# Fitting a helical minibinder to a bacterial RidA family protein

This site on a bacterial RidA family protein asks a binder to cover nonpolar surface while accommodating nearby charge. Loops present P10, L11, Y40, I41 and L42, while helices place A71, C74 and F106 alongside the acidic E70 and E105. All structures and outcomes here are computed, and no binding has been measured.

Target sequence: MSRIRRAISPLVAEPPEQLWSNCLVAGGFAYITGQTAGEYILDPEASGQTGRDDQNEEYRQAKIAFQKIEALICAAGGTMADVVKLTVYVTDMKRRQGIWAARREFFSGDFPCVTLFEVSALASPEFVVEIDAIAYVGS

Starting binder sequence: MKSKEELIKEGKELIKNIENPKGRKAMIKFIEKNIDQLPDKKRSRVEGLLMIARALVKNGSKDANKYKAIFLLILKIAKSQ

Structure prediction before any mutation:
């Protein structure tokens, strides 16, 4: 029987009644539930960042999603360098460049494998991006 | 000027006192003093976490686990390649 362990970060709220897990580790891989800008109170405008589309909503929400993913991977014992796969869901494909701008802040070297989809809706109408991740945190 | 290794060591020492409100504020000031030494990508990631820490202090949060998680993650980012 495989051992599956749950990783929990104090920085990412766990669902009520444990209806899903934010992060499970099995076989050396961390599986990260899709993250959105929900429940994260960070205001990206306070970062004072460069003039490249830092007011883009896709950039703002993707940065929050990546911050949550980073916190969960750290709780699993890894770093963002351990991410092997991202799946990115957007509501407007034409605005994907803001998400790529956020991604560049979290990865260097060989970037993770990526699948990108346009979807008709996410869990709440204000969300424009959701990102899940798989990381190899192994042994 | 202190080295990256010396700064990481100092940060780990400061984390030992984060259950104390003065310790949390001291860690925030330490990060603010040194954040400009980080490369742009790391600085942006650390600034986001620092904003969360400031908000927790402003709201009077006593959740030591959140402060510890934030500060350890900041140090991990700073230490990484």
């Amino acid at each position: 029987m495989s051992r599956i362990r749950r990783a929990i970060s104090p920085l990412v709220a766990e669902p009520p009644e444990q209806l899903w897990s934010n992060c499970l580790v099995a076989g050396g891989f961390a599986y990260i539930t899709g993250q959105t800008a929900g429940e994260y109170i960070l205001d990206p405008e306070a970062s004072g960042q460069t003039g490249r589309d830092d007011q883009n909503e896709e950039y703002r929400q993707a940065k929050i999603a990546f911050q949550k993913i980073e916190a969960l991977i750290c709780a699993a014992g890894g770093t963002m360098a351990d991410v092997v796969k991202l799946t990115v869901y957007v509501t407007d494909m034409k605005r994907r460049q803001g998400i790529w701008a956020a991604r560049r802040e979290f990865f260097s070297g060989d970037f993770p494998c990526v699948t990108l989809f346009e979807v008709s809706a996410l869990a709440s109408p204000e969300f424009v991006v959701e990102i899940d991740a798989i990381a190899y945190v192994g042994s | 000027m202190k080295s990256k290794e010396e700064l990481i060591k100092e940060g780990k020492e400061l984390i030992k006192n984060i259950e104390n409100p003065k310790g949390r504020k001291a860690m925030i000031k330490f990060i603010e003093k040194n954040i400009d030494q980080l490369p742009d990508k790391k600085r942006s990631r650390v600034e986001g976490l620092l904003m969360i820490a400031r908000a927790l202090v402003k709201n009077g949060s006593k959740d030591a686990n959140k402060y510890k998680a934030i500060f350890l993650l900041i140090l991990k980012i700073a230490k990484s390649q």

The 81-residue binder meets the target through helices 3 and 4. Every swap is in the binder, and each trial is built on and compared with the running best.

## 1. A69→Q

A69, on helix 4, rests against target P10 and L11. With glutamine there, the modelled interaction gets much weaker, and the starting design stays. No reliable pose emerges, possibly because a longer, polar side chain cannot fit against this nonpolar loop.

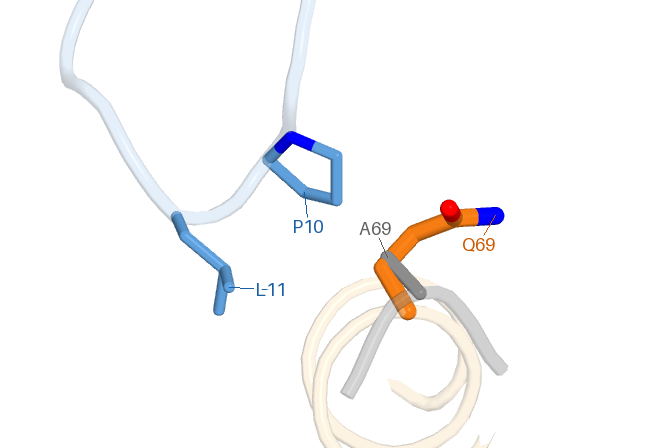
A69→Q beside target P10 and L11, with the old side chain gray, the new one orange and target residues blue. In every panel, a dashed line is a polar contact in that particular model; the text follows the consensus of the predictions, so the two can differ.

## 2. K76→S

K76, on helix 4, touches target C74 and T79 and hydrogen-bonds to the backbone of G78. The swap strengthens the modelled interaction and is carried forward. Serine keeps only the C74 contact, while binder K66 gains target I41. A shorter side chain may let the helix settle better, outweighing the lost hydrogen bond.

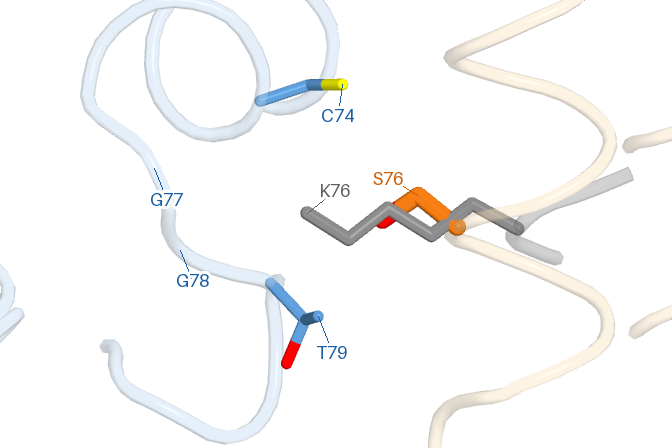
K76→S near target C74, G78 and T79.

## 3. S76→L

S76 touches only target C74. Leucine makes the modelled interaction weaker, so serine stays. L76 also reaches target T79, but binder S80 loses that residue, and binder K41 loses its hydrogen bond to the backbone of target R104. Despite other new contacts, the added bulk seems to unsettle the fit.

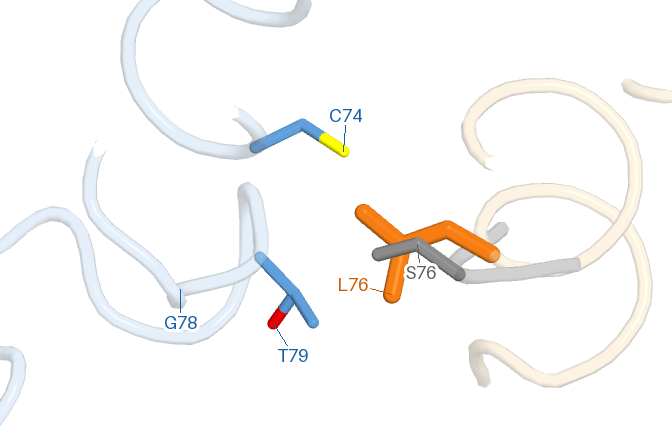
S76→L near target C74, G78 and T79.

## 4. I52→A/L73→M

I52, on helix 3, lies against target L42, and L73, on helix 4, covers target E70, A71 and C74. The modelled interaction weakens, and neither swap is kept. Both new residues retain the same partners, so the contacts do not explain the loss or show which swap causes it.

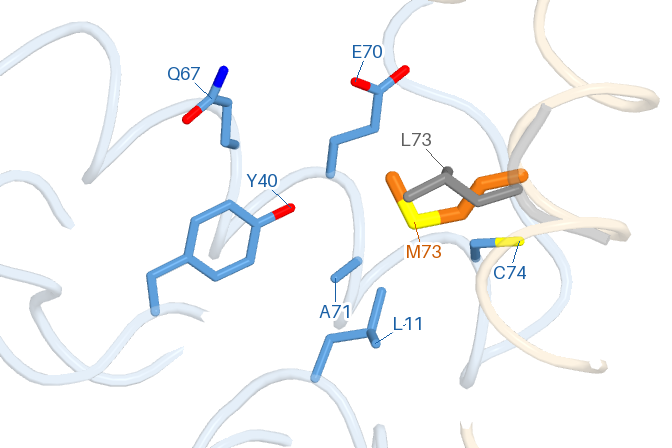
L73→M near target E70, A71 and C74.

## 5. S76→H

Histidine replaces the serine resting on target C74. The result is a much weaker modelled interaction, and serine again stays. H76 touches target E70, C74 and T79, while binder K66 loses target I41. Serine has outperformed lysine, leucine and histidine, which suggests that small size matters more here than extra contacts.

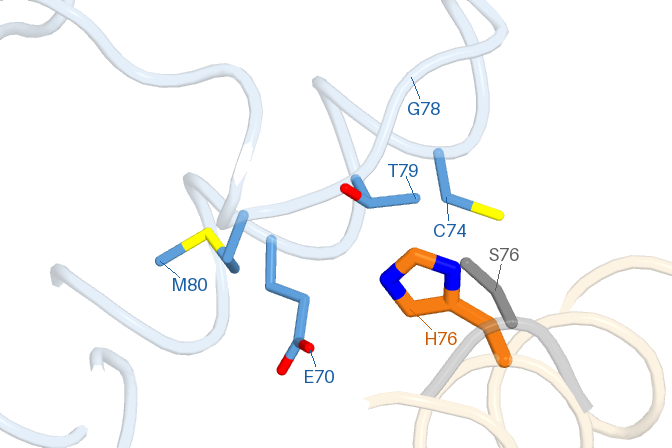
S76→H near target E70, C74 and T79.

## 6. G48→F/N65→D

G48, on helix 3, has no consistent partner, and N65, on helix 4, grazes target P10. Together the swaps give a stronger modelled interaction and enter the running best. F48 lies against target Y40 and Q67, while D65 still only grazes P10. An aromatic ring filling vacant space is a plausible cause, although neither swap is tested alone.

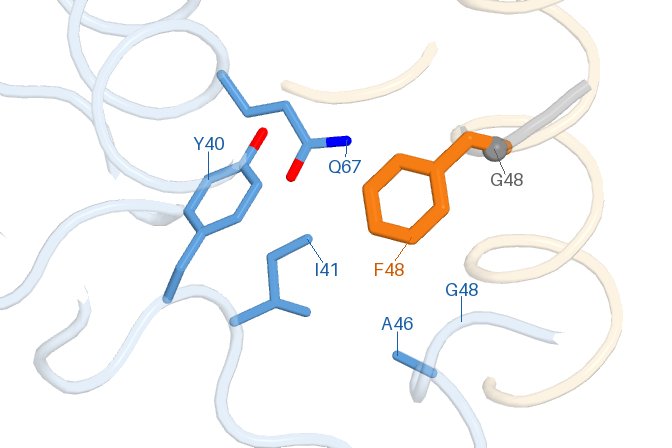
G48→F near target Y40, I41 and Q67.

## 7. K66→R/S80→N

K66, on helix 4, brushes target P10 and L11, and S80, in the terminal loop, touches target T79. The modelled interaction becomes much weaker, and the pair is discarded. R66 meets target I41, and N80 keeps T79. These modest changes do not account for so large a loss.

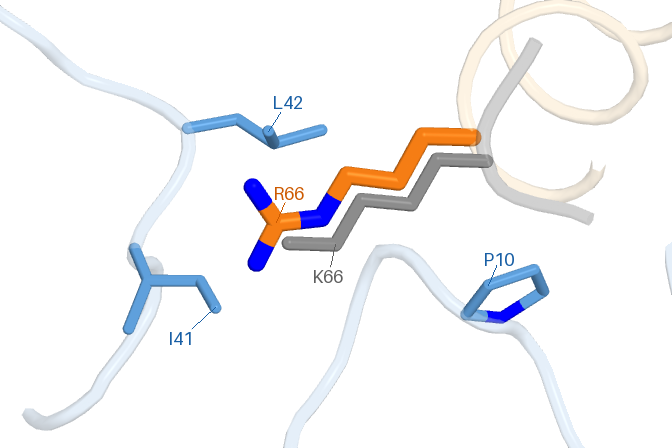
K66→R near target P10, I41 and L42.

## 8. A55→W/A69→G

A55, on helix 3, contacts target E45, and A69 sits on target P10 and L11. This variant has a weaker modelled interaction and is set aside. W55 reaches target D43 as well as E45, but G69 only skims its partners. Losing the methyl group may loosen both packing and helix, though a bulky ring beside acidic residues could also contribute.

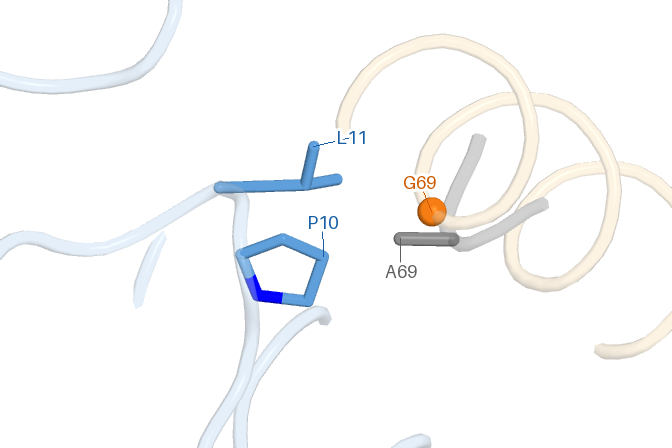
A69→G beside target P10 and L11.

## 9. R45→Q/F48→G

On helix 3, R45 forms a salt bridge with target E70 and leans on F106, while F48 contacts target Y40 and Q67. The modelled interaction weakens sharply, leaving the running best unchanged. The pose shifts, both new residues make only glancing contact, and binder K41 loses its hydrogen bond to the backbone of target F107. Losing the charge pair and the ring together probably undermines this helix's hold.

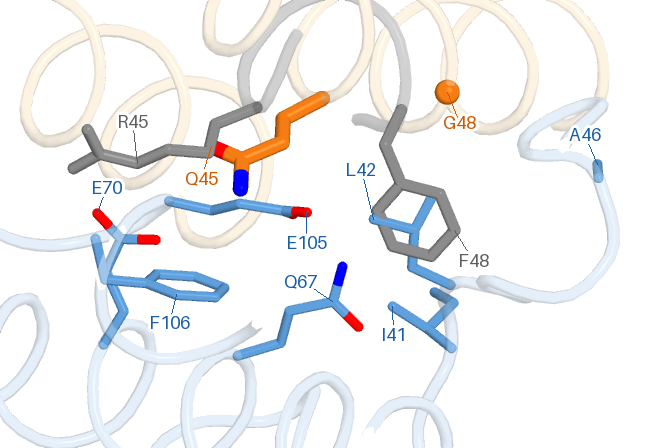
R45→Q/F48→G near target L42, Q67, E70 and F106.

## 10. N59→R/L73→F

N59, on helix 3, grazes target E45, and L73 lies across target E70, A71 and C74. With both replaced, the modelled interaction is much weaker, and neither swap carries forward. The binder has no dependable placement. A rigid ring may crowd the space that leucine fills, but R59 cannot be excluded as the cause.

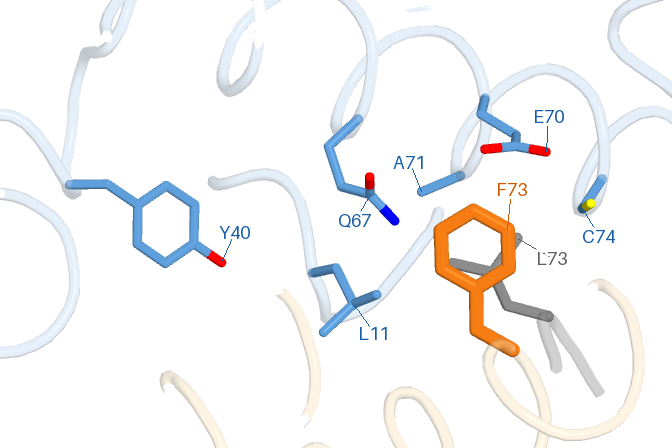
L73→F near target E70, A71 and C74.

## 11. R45→Q/N59→A

R45 pairs with target E70 and contacts F106, while N59 lightly touches target E45. The swaps greatly weaken the modelled interaction and are dropped. The pose is uncertain even though F48 is present. Neutral glutamine cannot form the salt bridge, a likelier explanation than the loss of N59's marginal contact.

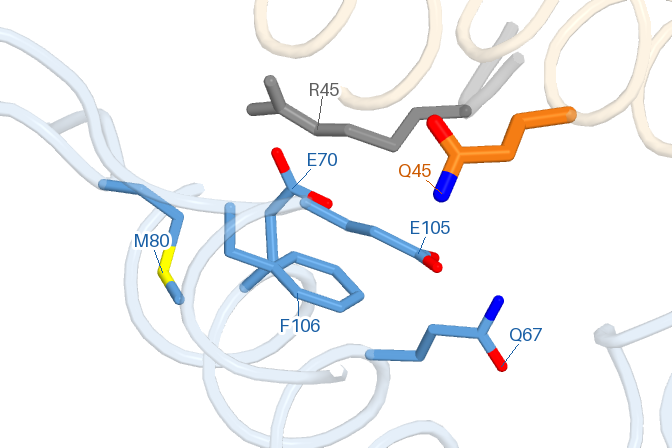
R45→Q near target E70, E105 and F106.

## 12. L56→F/K66→W

L56, on helix 3, has no regular target contact, and K66 skims target P10 and L11. A much weaker modelled interaction follows, so the running best stands. F56 still has no steady partner, W66 rests on target L11, and binder F48 loses target Y40. Either new ring could be disturbing the neighbouring packing.

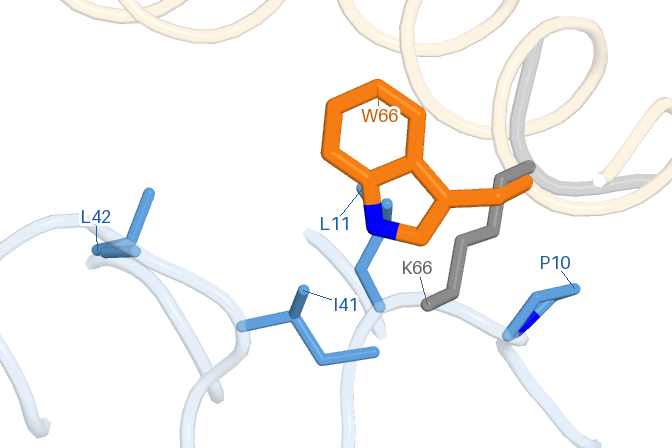
K66→W near target P10, L11, I41 and L42.

## 13. R45→I/I52→V

R45 bridges to target E70 and touches F106, and I52 now rests on target I41. The modelled interaction gets far weaker, and the pair is not retained. No trustworthy pose is found. Isoleucine offers nonpolar surface but no charge to pair with E70, which probably matters more than the small trim at 52.

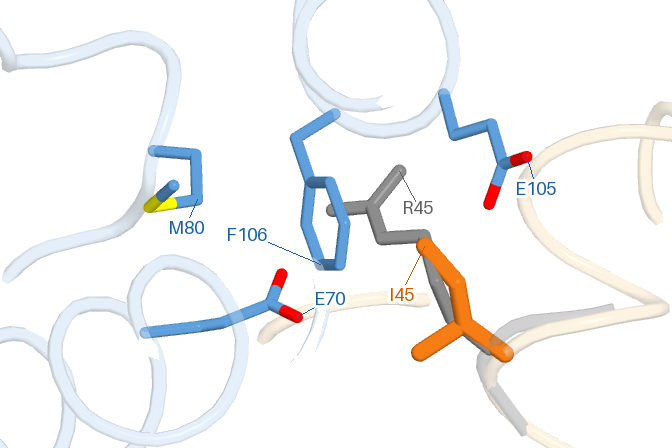
R45→I, laid onto the earlier design's pose, near target E70 and F106.

## 14. R45→I/D65→W

Here the arginine paired with target E70 changes along with D65, which grazes target P10. The modelled interaction is again much weaker, and the running best holds. The binder's placement is unresolved. A similar result with a different accompanying swap points toward position 45, although tryptophan may add its own cost.

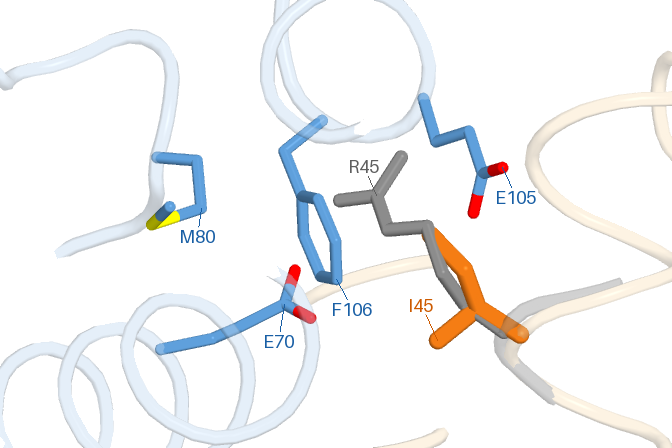
R45→I, placed on the earlier design's pose, near target E70, E105 and F106.

## 15. I52→D/L56→R

I52 contacts target I41, while L56 has no steady partner. These swaps leave the modelled interaction much weaker and are discarded. D52 lies against target L42, and R56 brushes I41. Charges beside this nonpolar loop probably shed water without finding compensating partners, and losing the hydrophobic residues may also disturb the binder's fold.

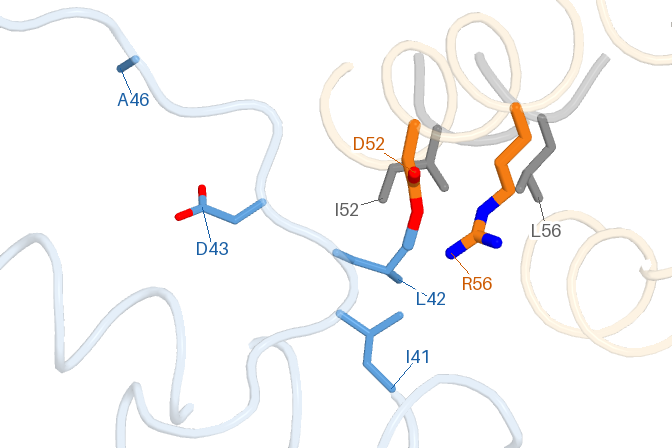
I52→D/L56→R near target I41, L42 and D43.

## 16. R45→F/L56→F

R45 engages target E70 and F106, whereas L56 makes no lasting contact. The modelled interaction weakens greatly, and both swaps are dropped. No convincing pose remains. Phenylalanine could in principle pack with target F106 but cannot balance E70's charge, though F56, also present in trial 12, may share responsibility.

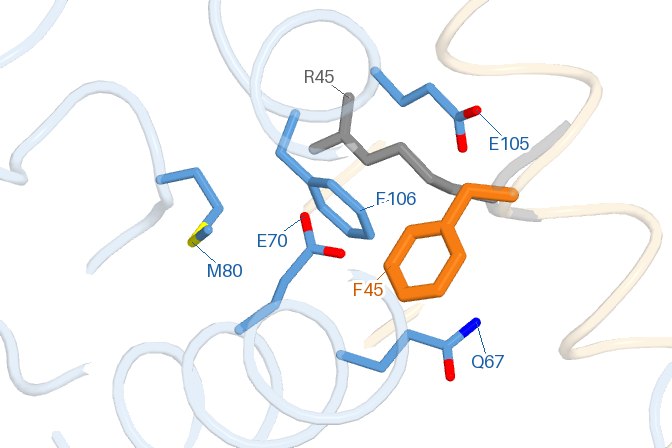
R45→F, laid onto the earlier design's pose, near target E70 and F106.

## 17. I52→A/A78→V

I52 sits on target I41, and A78, on helix 4, has no consistent target contact. The modelled interaction gets stronger, and both swaps are kept. A52 touches target I41 and L42, binder F48 gains L42, and binder I70 gains I41. V78 has no steady partner. Alanine may let the loop approach more closely, but it also appears in the weaker variant of trial 4, so any benefit may depend on F48, V78 or retaining L73.

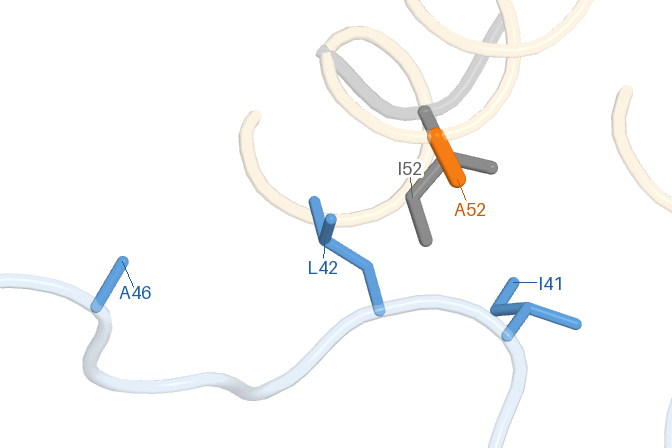
I52→A near target I41, L42 and A46.

## The resulting design

The best design overall comes from trial 17 and carries G48→F/I52→A/N65→D/K76→S/A78→V. Its modelled interaction is much stronger than that of the starting design, and its interface is predicted with confidence.

Final binder sequence: MKSKEELIKEGKELIKNIENPKGRKAMIKFIEKNIDQLPDKKRSRVEFLLMAARALVKNGSKDADKYKAIFLLILSIVKSQ

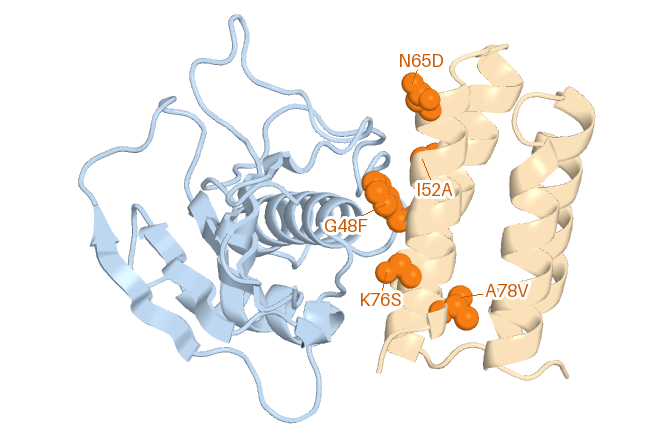
The final complex, with the target pale blue, the binder pale orange and side chains that differ from the start as orange spheres.

## What this target wants from a binder

On binder helix 3, the predictions favor a long, positive side chain at 45, pairing with target E70 and lying against F106. Every variant lacking this arginine has a much weaker modelled interaction, although each carries another swap. Binder K41 adds hydrogen bonds to the backbone of target R104 and F107. An aromatic residue at 48 covers target Y40, I41, L42, P44 and Q67, and works well beside a small nonpolar residue at 52.

On helix 4, the predictions favor alanine at 69 against target P10 and L11, leucine at 73 over E70, A71 and C74, and a small residue such as serine at 76. Binder I70 and I77, never varied, add packing against target L11 and I41 and against target E70, respectively.

The clearest things to avoid are longer polar side chains at 69 and bulk at 76. Paired swaps also argue, less directly, against neutralizing 45, enlarging 66, placing a ring at 73, or setting charges at 52 and 56 beside the target's nonpolar loop.